# Designing a minibinder for a Clostridium immunity protein

The target is an Immunity protein 63 domain-containing protein from Clostridium, or possibly one domain of it.

Target sequence: MVTLKNALKELSVKVDERVASNIKLFGTTEIDENIGELIYLISTKLADQFEYENKLDIPTCNCIFTDSNEVTFVLDSNEDACYIRFCVYPIHKWTRNNLSKIKIMVNLLEELCRFYWNLEDEVQVSYKLLEIMKRVNQRLELEHFYDPDYIEHLYNLGYKSK

Starting binder sequence: MSETFEITEEEYEEIREMVKSYGMTQFGLRKLLKEMEKKLDKRSFKKFALAGLSIYIEYLFNKD

Modelled complex:
């Protein structure tokens, strides 16, 4: 018999006010300050992108930051769809593996891109991420975010790049 | 107020196979859950969704 229970708490990490109703953060414990700063930065980039696109009807995403495989959750909501609006992040693995700030940012933003733009395709996700980051600095390229082997993989997927 | 659900290991493994058939990815899991929301009542859907998320989180921690 497997017991499923709600162990998630809403985190106190701040997000950009423009998307505070759209990005909700949950976890079993509070997030390290450095990662919290990256989350805030990502929320600002998303907010800029939503405004640029004049994106309407932006759904709420429940971001779930897990520090163990024992985490289960029930979001207490009257809306049935709340259980399909999520991004899950294995945050303790990032700390354990000493991931760079850039890699953490890529991990955070890629799943949010998949959620908000309904993207399954790796090429589409990577280019949406680049598009968002280019709003800040037009000189950014895929090479700033991805290893050369992964970029070659994207090209080999037989896809016109833009 | 926390909710708990109990699920047999047999049911849990059936759900794991469904999550696997959708690619064992967050995108695939969301797609599976959207389909199941249409088929299940609210309480059954909550249980299924919790199991699916638990399975995916377990996968994330056990990979590598």
């Amino acid at each position: 018999m497997v017991t499923l229970k709600n162990a998630l708490k809403e985190l106190s990490v701040k997000v950009d006010e423009r998307v505070a109703s759209n990005i909700k953060l949950f976890g079993t414990t509070e997030i390290d300050e450095n990662i919290g700063e990256l989350i805030y930065l990502i929320s600002t980039k998303l907010a800029d992108q939503f405004e640029y696109e004049n994106k309407l009807d932006i759904p709420t995403c429940n971001c779930i930051f897990t520090d163990s495989n024992e985490v289960t959750f029930v979001l207490d909501s009257n809306e049935d769809a709340c259980y399909i609006r999520f991004c899950v992040y294995p945050i303790h693995k990032w700390t354990r593996n000493n991931l760079s700030k850039i890699k953490i940012m890529v991990n955070l933003l890629e799943e949010l891109c998949r959620f908000y733009w309904n993207l399954e395709d790796e090429v589409q996700v990577s280019y949406k991420l680049l598009e968002i980051m280019k709003r800040v600095n037009q000189r950014l390229e895929l090479e700033h975010f991805y290893d050369p082997d992964y970029i070659e993989h994207l090209y080999n997927l037989g896809y016109k790049s833009k | 107020m926390s909710e708990t659900f109990e699920i047999t290991e047999e049911e849990y493994e059936e759900i794991r196979e469904m999550v696997k058939s959708y690619g064992m990815t967050q995108f695939g899991l969301r797609k599976l859950l959207k389909e199941m929301e249409k088929k299940l009542d609210k309480r059954s859907f909550k249980k299924f969704a919790l199991a699916g998320l638990s399975i995916y989180i377990e996968y994330l921690f056990n990979k590598d």

Every structure and every effect on binding described here is a computer model's presumably reasonable guess, and none has been measured.

## Glu6→Ser and Gln26→Pro

The binder's Glu6, in its strand, touches target Met1. Gln26, in its second helix, lies against target Cys87, Val88 and Glu111 and hydrogen-bonds to the Val88 backbone. What happens with serine at 6 and proline at 26?

Predicted affinity decreases relative to the parent, the best design so far, which for now remains the starting sequence. Ser6 still touches Met1, but Pro26 loses the hydrogen bond and only grazes target Phe86 and Glu111. Proline cannot donate a hydrogen bond, making it the likelier cause, though the substitutions are not separated.

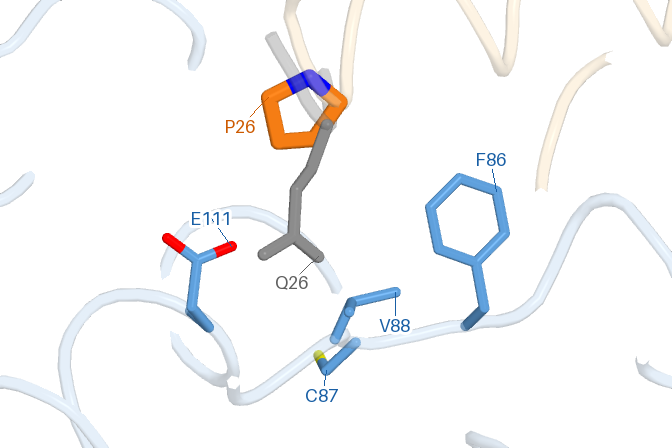
Gln26→Pro beside target Phe86, Cys87, Val88 and Glu111, with the old side chain gray, the new one orange and target residues blue. Here and below, any dashes link polar atoms that lie close in one sampled model; the discussion ignores those that don't recur across predictions.

## Arg30→Met

Also in the second helix, binder Arg30 rests on target Ile84, Phe86 and Phe115 and hydrogen-bonds to the Phe86 backbone. How does methionine compare?

It is predicted to weaken binding, so arginine stays. Met30 keeps the hydrophobic contacts but loses the hydrogen bond, and binder Gln26 stops packing against target Val88 and Glu111. Arginine probably suits this site by pairing a greasy stem with a polar tip.

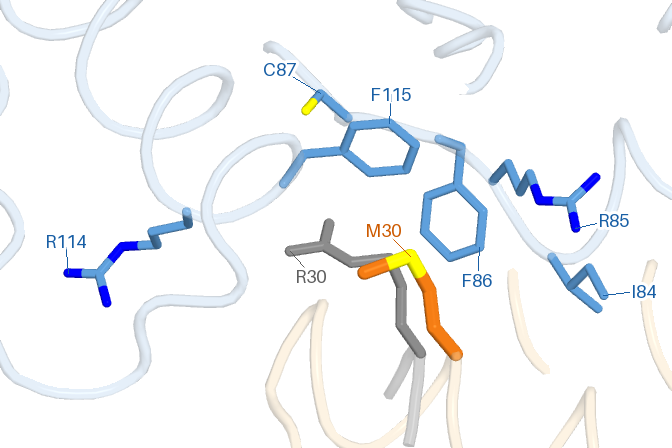
Arg30→Met near target Ile84, Phe86 and Phe115.

## Tyr12→Ile

Tyr12, in the binder's first helix, touches target Val2. What does a smaller, branched side chain do here?

Predicted affinity is essentially unchanged, and the parent stands. Ile12 also reaches Val2, so the aromatic ring seems unnecessary.

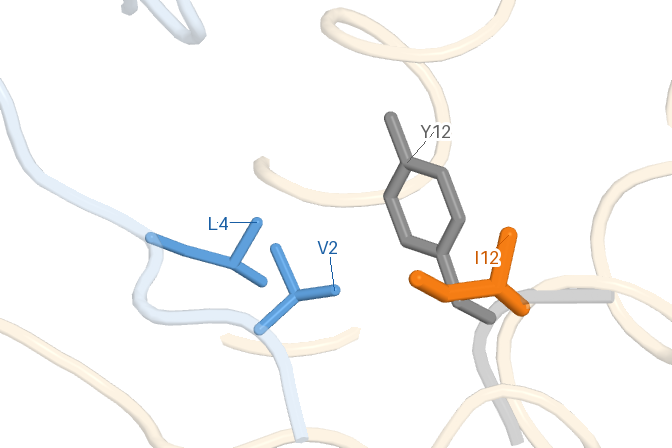
Tyr12→Ile beside target Val2 and Leu4.

## Gln26→Asn

Binder Gln26 offers its amide to the backbone of target Val88 while lying against Glu111. What if the side chain is one carbon shorter?

Predicted affinity increases, and this design becomes the parent. Asn26 keeps the Val88 hydrogen bond and its packing against target Cys87, Val88 and Glu111, and adds a hydrogen bond to Glu111. The shorter reach appears to position the amide for both partners.

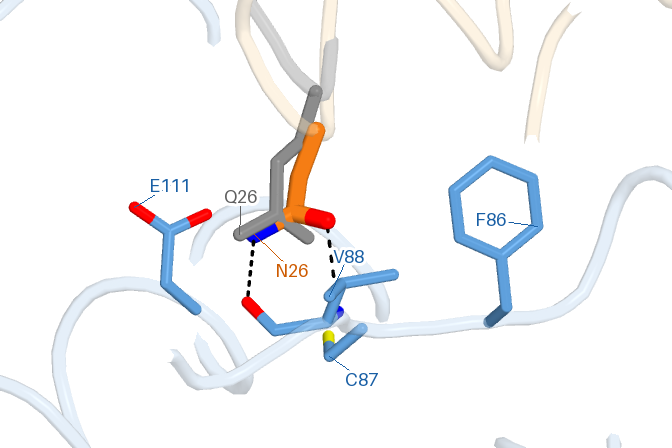
Gln26→Asn among target Cys87, Val88 and Glu111.

## Tyr12→Phe

The binder still has Tyr12 against target Val2. Does removing its hydroxyl matter?

The substitution is predicted to be tolerated, with no clear gain, and is not kept. Phe12 makes the same contact, which a hydroxyl would hardly be expected to help.

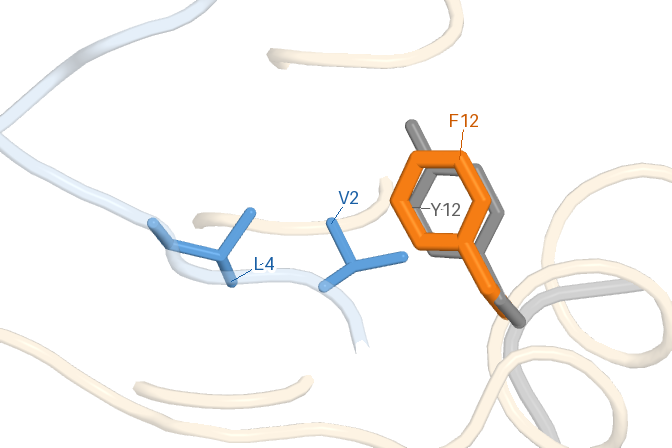
Tyr12→Phe with target Val2 and Leu4.

## Met18→Glu, Met36→Lys and Phe61→Trp

Binder Met18 and Met36, in the first and second helices, have no consistent target contact. Phe61, late in the third helix, meets target Asp67, Ser68, Asn69 and His92. What follows from charging the first two positions and enlarging this ring?

The design is predicted to bind better, and all three substitutions carry forward. Glu18 and Lys36 stay clear of the target. Trp61 keeps the old contacts, extends to target Lys93 and Arg96, and hydrogen-bonds to Lys93 through its backbone. The broader ring is a plausible source of the gain, but the other substitutions could contribute indirectly.

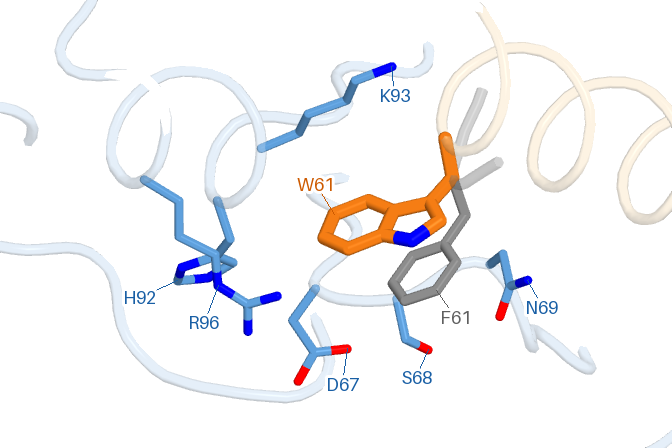
Phe61→Trp amid target Asp67, Ser68, Asn69, His92, Lys93 and Arg96.

## Tyr12→Lys

So far, only uncharged residues have faced target Val2 from binder position 12. How does lysine fare?

Predicted binding hardly moves, and the parent keeps Tyr12. Lys12 only brushes Val2, suggesting that this contact contributes little.

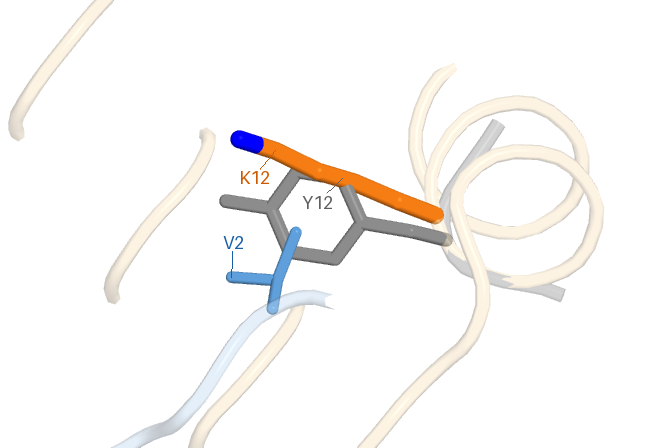
Tyr12→Lys next to target Val2.

## Asn26→Gln and Trp61→Met

Binder Asn26 hydrogen-bonds to target Val88 and Glu111, while Trp61 spans target residues 67–69, His92, Lys93 and Arg96. What do glutamine and methionine do in their places?

Together they are predicted to be damaging, and neither is kept. Gln26 lacks the Glu111 bond. Met61 keeps its backbone bond to Lys93 but packs only against target Asp67 and Pro90. Glutamine has already been predicted to bind worse than asparagine, so methionine's share is uncertain.

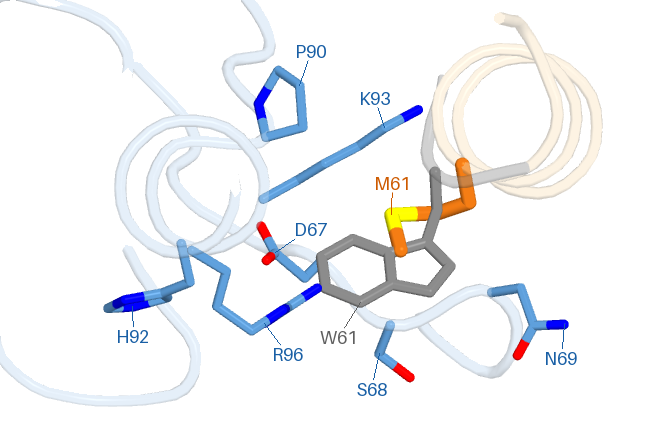
Trp61→Met with target Asp67, Ser68, Asn69, Pro90, His92, Lys93 and Arg96.

## Glu6→Arg and Trp61→Phe

Binder Glu6 touches target Met1, and Trp61 reaches from target Asp67 to Arg96. What comes of reversing the charge at 6 and restoring phenylalanine at 61?

Predicted affinity decreases, leaving the parent in place. Arg6 still contacts Met1. Phe61 retains target Ser68, Asn69 and His92 and the backbone bond to Lys93, but no longer packs against Asp67, Lys93 or Arg96. This fits a preference for the larger ring, although Arg6 may also matter.

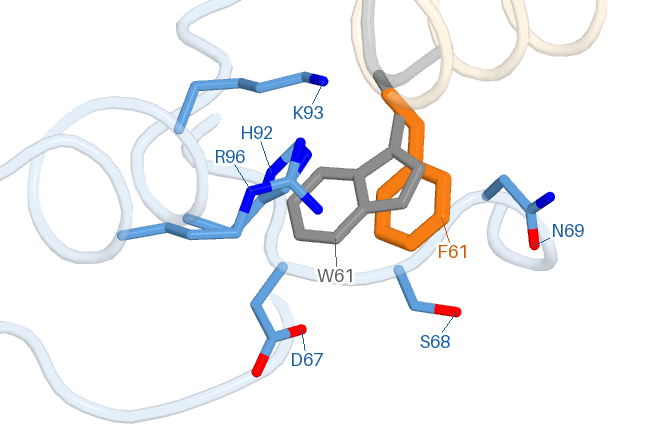
Trp61→Phe facing target Asp67, Ser68, Asn69, His92, Lys93 and Arg96.

## Met1→Asn and Tyr56→Leu

The binder's Met1 has no lasting contact with the target, and its Tyr56, in the third helix, rests on target Val88. How do asparagine and leucine perform?

The pair is predicted to strengthen binding and gives the new parent. Asn1 makes no steady contact, and Leu56 still rests on Val88. Elsewhere, binder Asn26 packs against Val88 and Lys42 hydrogen-bonds to the backbone of target Asn78, while Leu60 loses its backbone bond to target Lys93. A compact leucine may let the helices settle better, but neither substitution is tested alone.

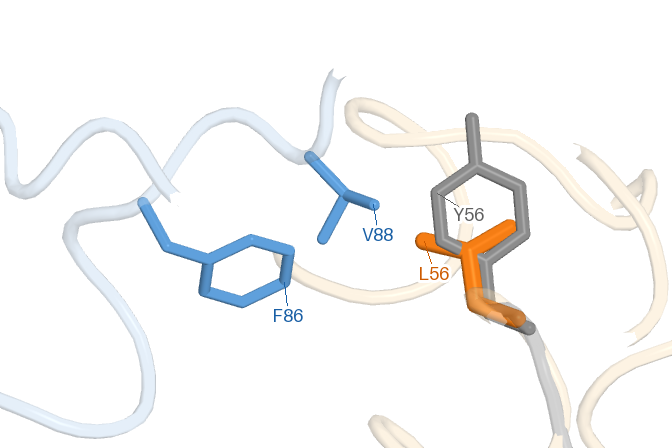
Tyr56→Leu near target Phe86 and Val88.

## Arg30→Thr and Ile57→Asn

Binder Arg30 lies on target Ile84, Phe86 and Phe115 and bonds to the Phe86 backbone. Ile57, in the third helix, sits against target Thr66, Phe73 and Val88. What do small polar residues do at both sites?

This design is predicted to bind worse and is dropped. Thr30 loses the hydrogen bond and scarcely reaches Ile84 and Phe86. Asn57 leaves Phe73 but hydrogen-bonds to target Thr66 and the Ser68 backbone. The new bonds apparently fail to offset the losses, and the methionine result makes removing Arg30 a reasonable suspect.

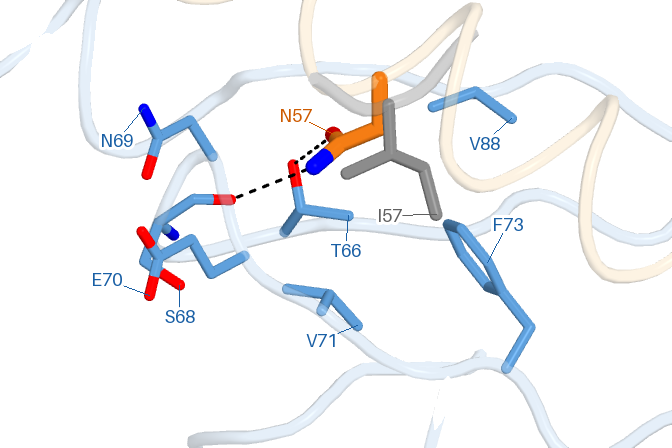
Ile57→Asn among target Thr66, Ser68, Phe73 and Val88.

## Phe5→Leu and Ile57→Gln

Phe5, in the binder's strand, packs against target Leu4 and pairs with it backbone to backbone. Binder Ile57 contacts target Thr66, Phe73 and Val88. What is the effect of leucine at 5 and glutamine at 57?

Predicted affinity stays about level, so the parent is retained. Leu5 preserves both interactions with Leu4. Gln57 gives up Phe73 but touches target Asn69 and hydrogen-bonds to the Ser68 backbone, perhaps an even trade at this partly polar site.

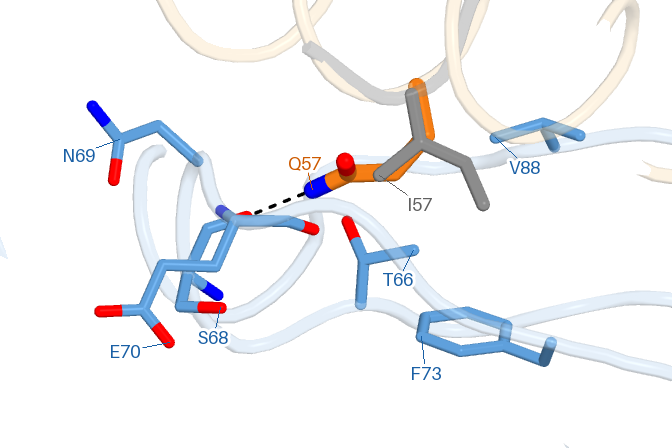
Ile57→Gln with target Thr66, Ser68, Asn69, Phe73 and Val88.

## Ile57→Leu

Binder Ile57 fits against target Thr66, Phe73 and Val88. What happens when only its branch point moves?

Leucine is predicted to weaken binding, and isoleucine remains. Leu57 touches the same residues, so its own contacts do not explain the result. Binder Asn26 stops packing against Val88 and Lys42 loses its bond to target Asn78, which may reflect a small shift in fit.

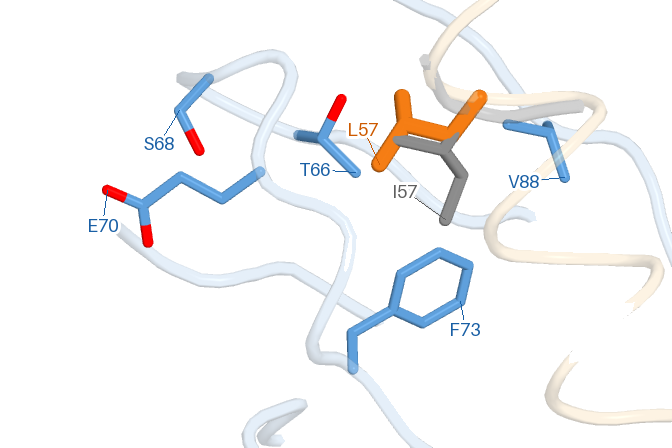
Ile57→Leu against target Thr66, Phe73 and Val88.

## Glu9→Leu, Leu56→Tyr and Trp61→Pro

In the binder, first-helix Glu9 grazes target Met1 and Val2, and Leu56 rests on target Val88. Trp61 covers target residues 67–69, Pro90, His92, Lys93 and Arg96. How does the design respond to leucine, tyrosine and proline, respectively?

Predicted affinity decreases sharply, and none is kept. Leu9 just brushes Met1, and Tyr56 still meets Val88. Pro61 keeps the backbone bond to Lys93 but packs only against Asp67 and Pro90. Losing the broad ring and putting proline in a helix are both likely costs, though the other substitutions may add to them.

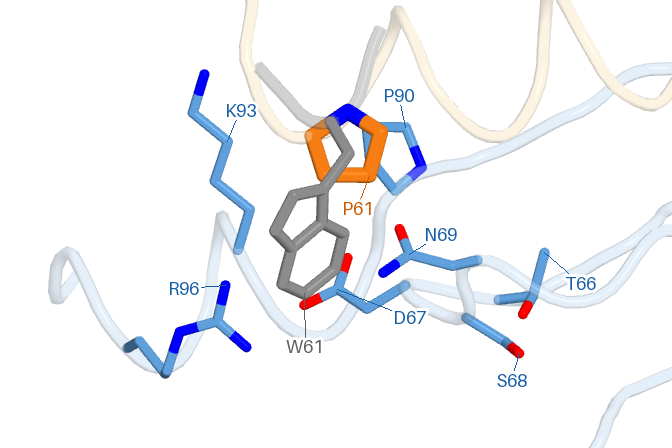
Trp61→Pro beside target Asp67, Ser68, Asn69, Pro90, Lys93 and Arg96.

## Glu3→Arg and Leu56→Glu

Glu3, in the binder's strand, pairs its backbone with that of target Asn6, and binder Leu56 contacts target Val88. What do arginine at 3 and glutamate at 56 bring?

They are predicted to be severely damaging, so the parent stands. Arg3 loses the Asn6 pairing, though it touches target Val74 and forms a salt bridge with Asp76. Glu56 makes only glancing contact with target Phe86 and Val88. A carboxylate beside these hydrophobic residues is probably costly, but its effect cannot be separated from that of Arg3.

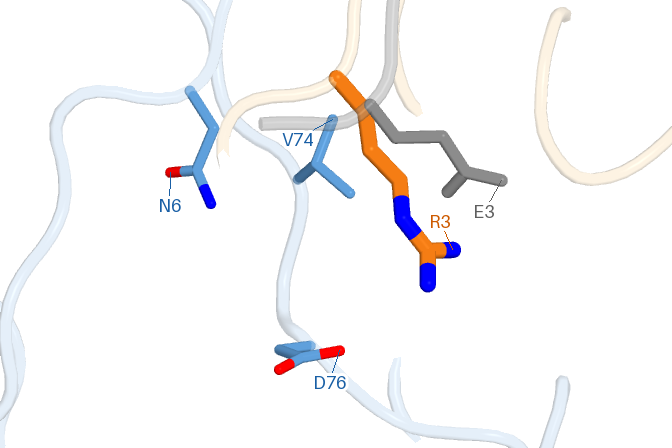
Glu3→Arg near target Asn6, Val74 and Asp76.

## Ile7→Phe and Phe45→Met

Ile7, in the binder's strand, touches target Val2 and pairs with its backbone. Phe45, in the third helix, meets target Asp80, Tyr83 and Ile84. What if position 7 gains a ring and position 45 loses one?

The combination is predicted to be tolerated without improving on the parent, and is left behind. Phe7 keeps the Val2 interactions and adds target Leu4, while Met45 retains only Tyr83. The effects may cancel, or both may be small.

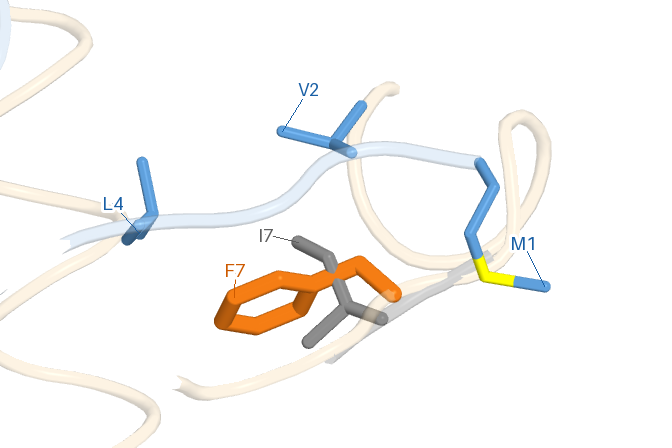
Ile7→Phe alongside target Met1, Val2 and Leu4.

## Glu3→Asp

Binder Glu3 hydrogen-bonds to target Asn6 through the backbone. What does a shorter acid change?

Predicted affinity is much the same, and Glu3 stays. Asp3 loses the pairing and only skims target Leu4, Val74 and Tyr83. That bond therefore seems dispensable, and its loss alone is unlikely to explain the drop with Glu3→Arg and Leu56→Glu.

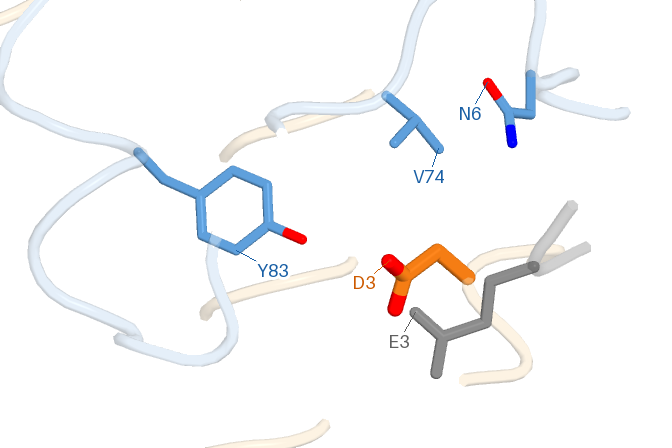
Glu3→Asp near target Asn6, Val74 and Tyr83.

## Glu6→Phe, Phe27→Met and Lys42→Met

Binder Glu6 touches target Met1, and second-helix Phe27 lies against target Asn118, Leu119 and Glu120. Third-helix Lys42 contacts target Asp80 and hydrogen-bonds to the Asn78 backbone. What happens with phenylalanine at 6 and methionine at the other two?

The design is predicted to bind far worse and is discarded. The model cannot place it on the target with confidence, so no new contacts can be described. Losing the ring at 27 or the charge at 42 could matter, as could Phe6, but the cause is unresolved.

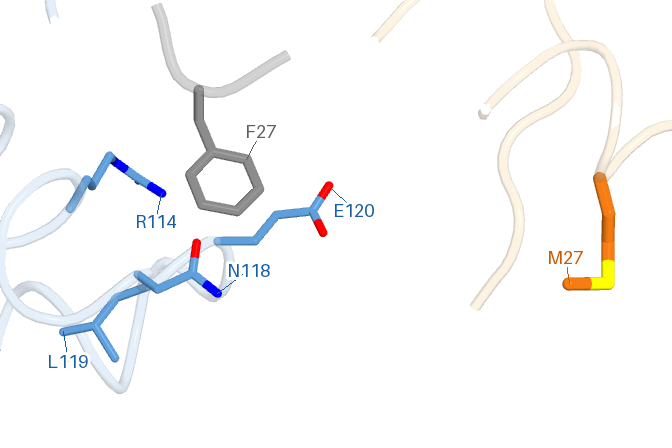
Phe27→Met, with the variant overlaid on the parent's pose, near target Arg114, Asn118, Leu119 and Glu120.

## The best design and what the target favors

The best design carries Met1→Asn, Met18→Glu, Gln26→Asn, Met36→Lys, Tyr56→Leu and Phe61→Trp. It is predicted to bind far better than the starting binder, with a confidently modelled interface.

Final binder sequence: NSETFEITEEEYEEIREEVKSYGMTNFGLRKLLKEKEKKLDKRSFKKFALAGLSILIEYLWNKD

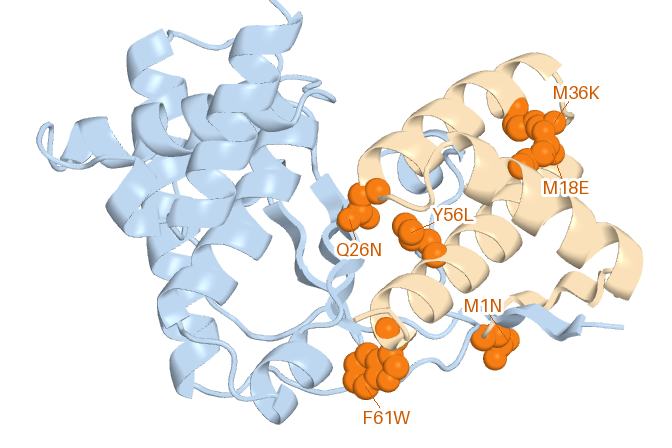
The whole final complex, with the target pale blue, the binder pale orange and side chains that differ from the start as orange spheres.

The predictions favor a binder whose second and third helices cover the target's hydrophobic Tyr83, Ile84, Phe86 and Val88, with hydrogen bonds alongside. The clearest preferences are for binder Asn26, whose short amide reaches both the Val88 backbone and Glu111 of the target, and Arg30, which combines packing with a bond to the target's Phe86 backbone.

In the binder's third helix, the predictions favor isoleucine over leucine at 57, where glutamine also appears tolerated. They lean toward compact, hydrophobic leucine at 56 and broad tryptophan at 61, though both were tested only alongside other substitutions. The binder's strand pairs with the target's N-terminal strand, and positions 3, 5 and 7 seem to allow some variation, as does 12 in the first helix.

The predictions argue against methionine at binder position 30 and, from combined substitutions only, against proline at 26 or 61, smaller residues at 61, threonine at 30 and glutamate at 56. Replacing Glu6, Phe27 and Lys42 together with hydrophobic alternatives is also strongly disfavored in the model.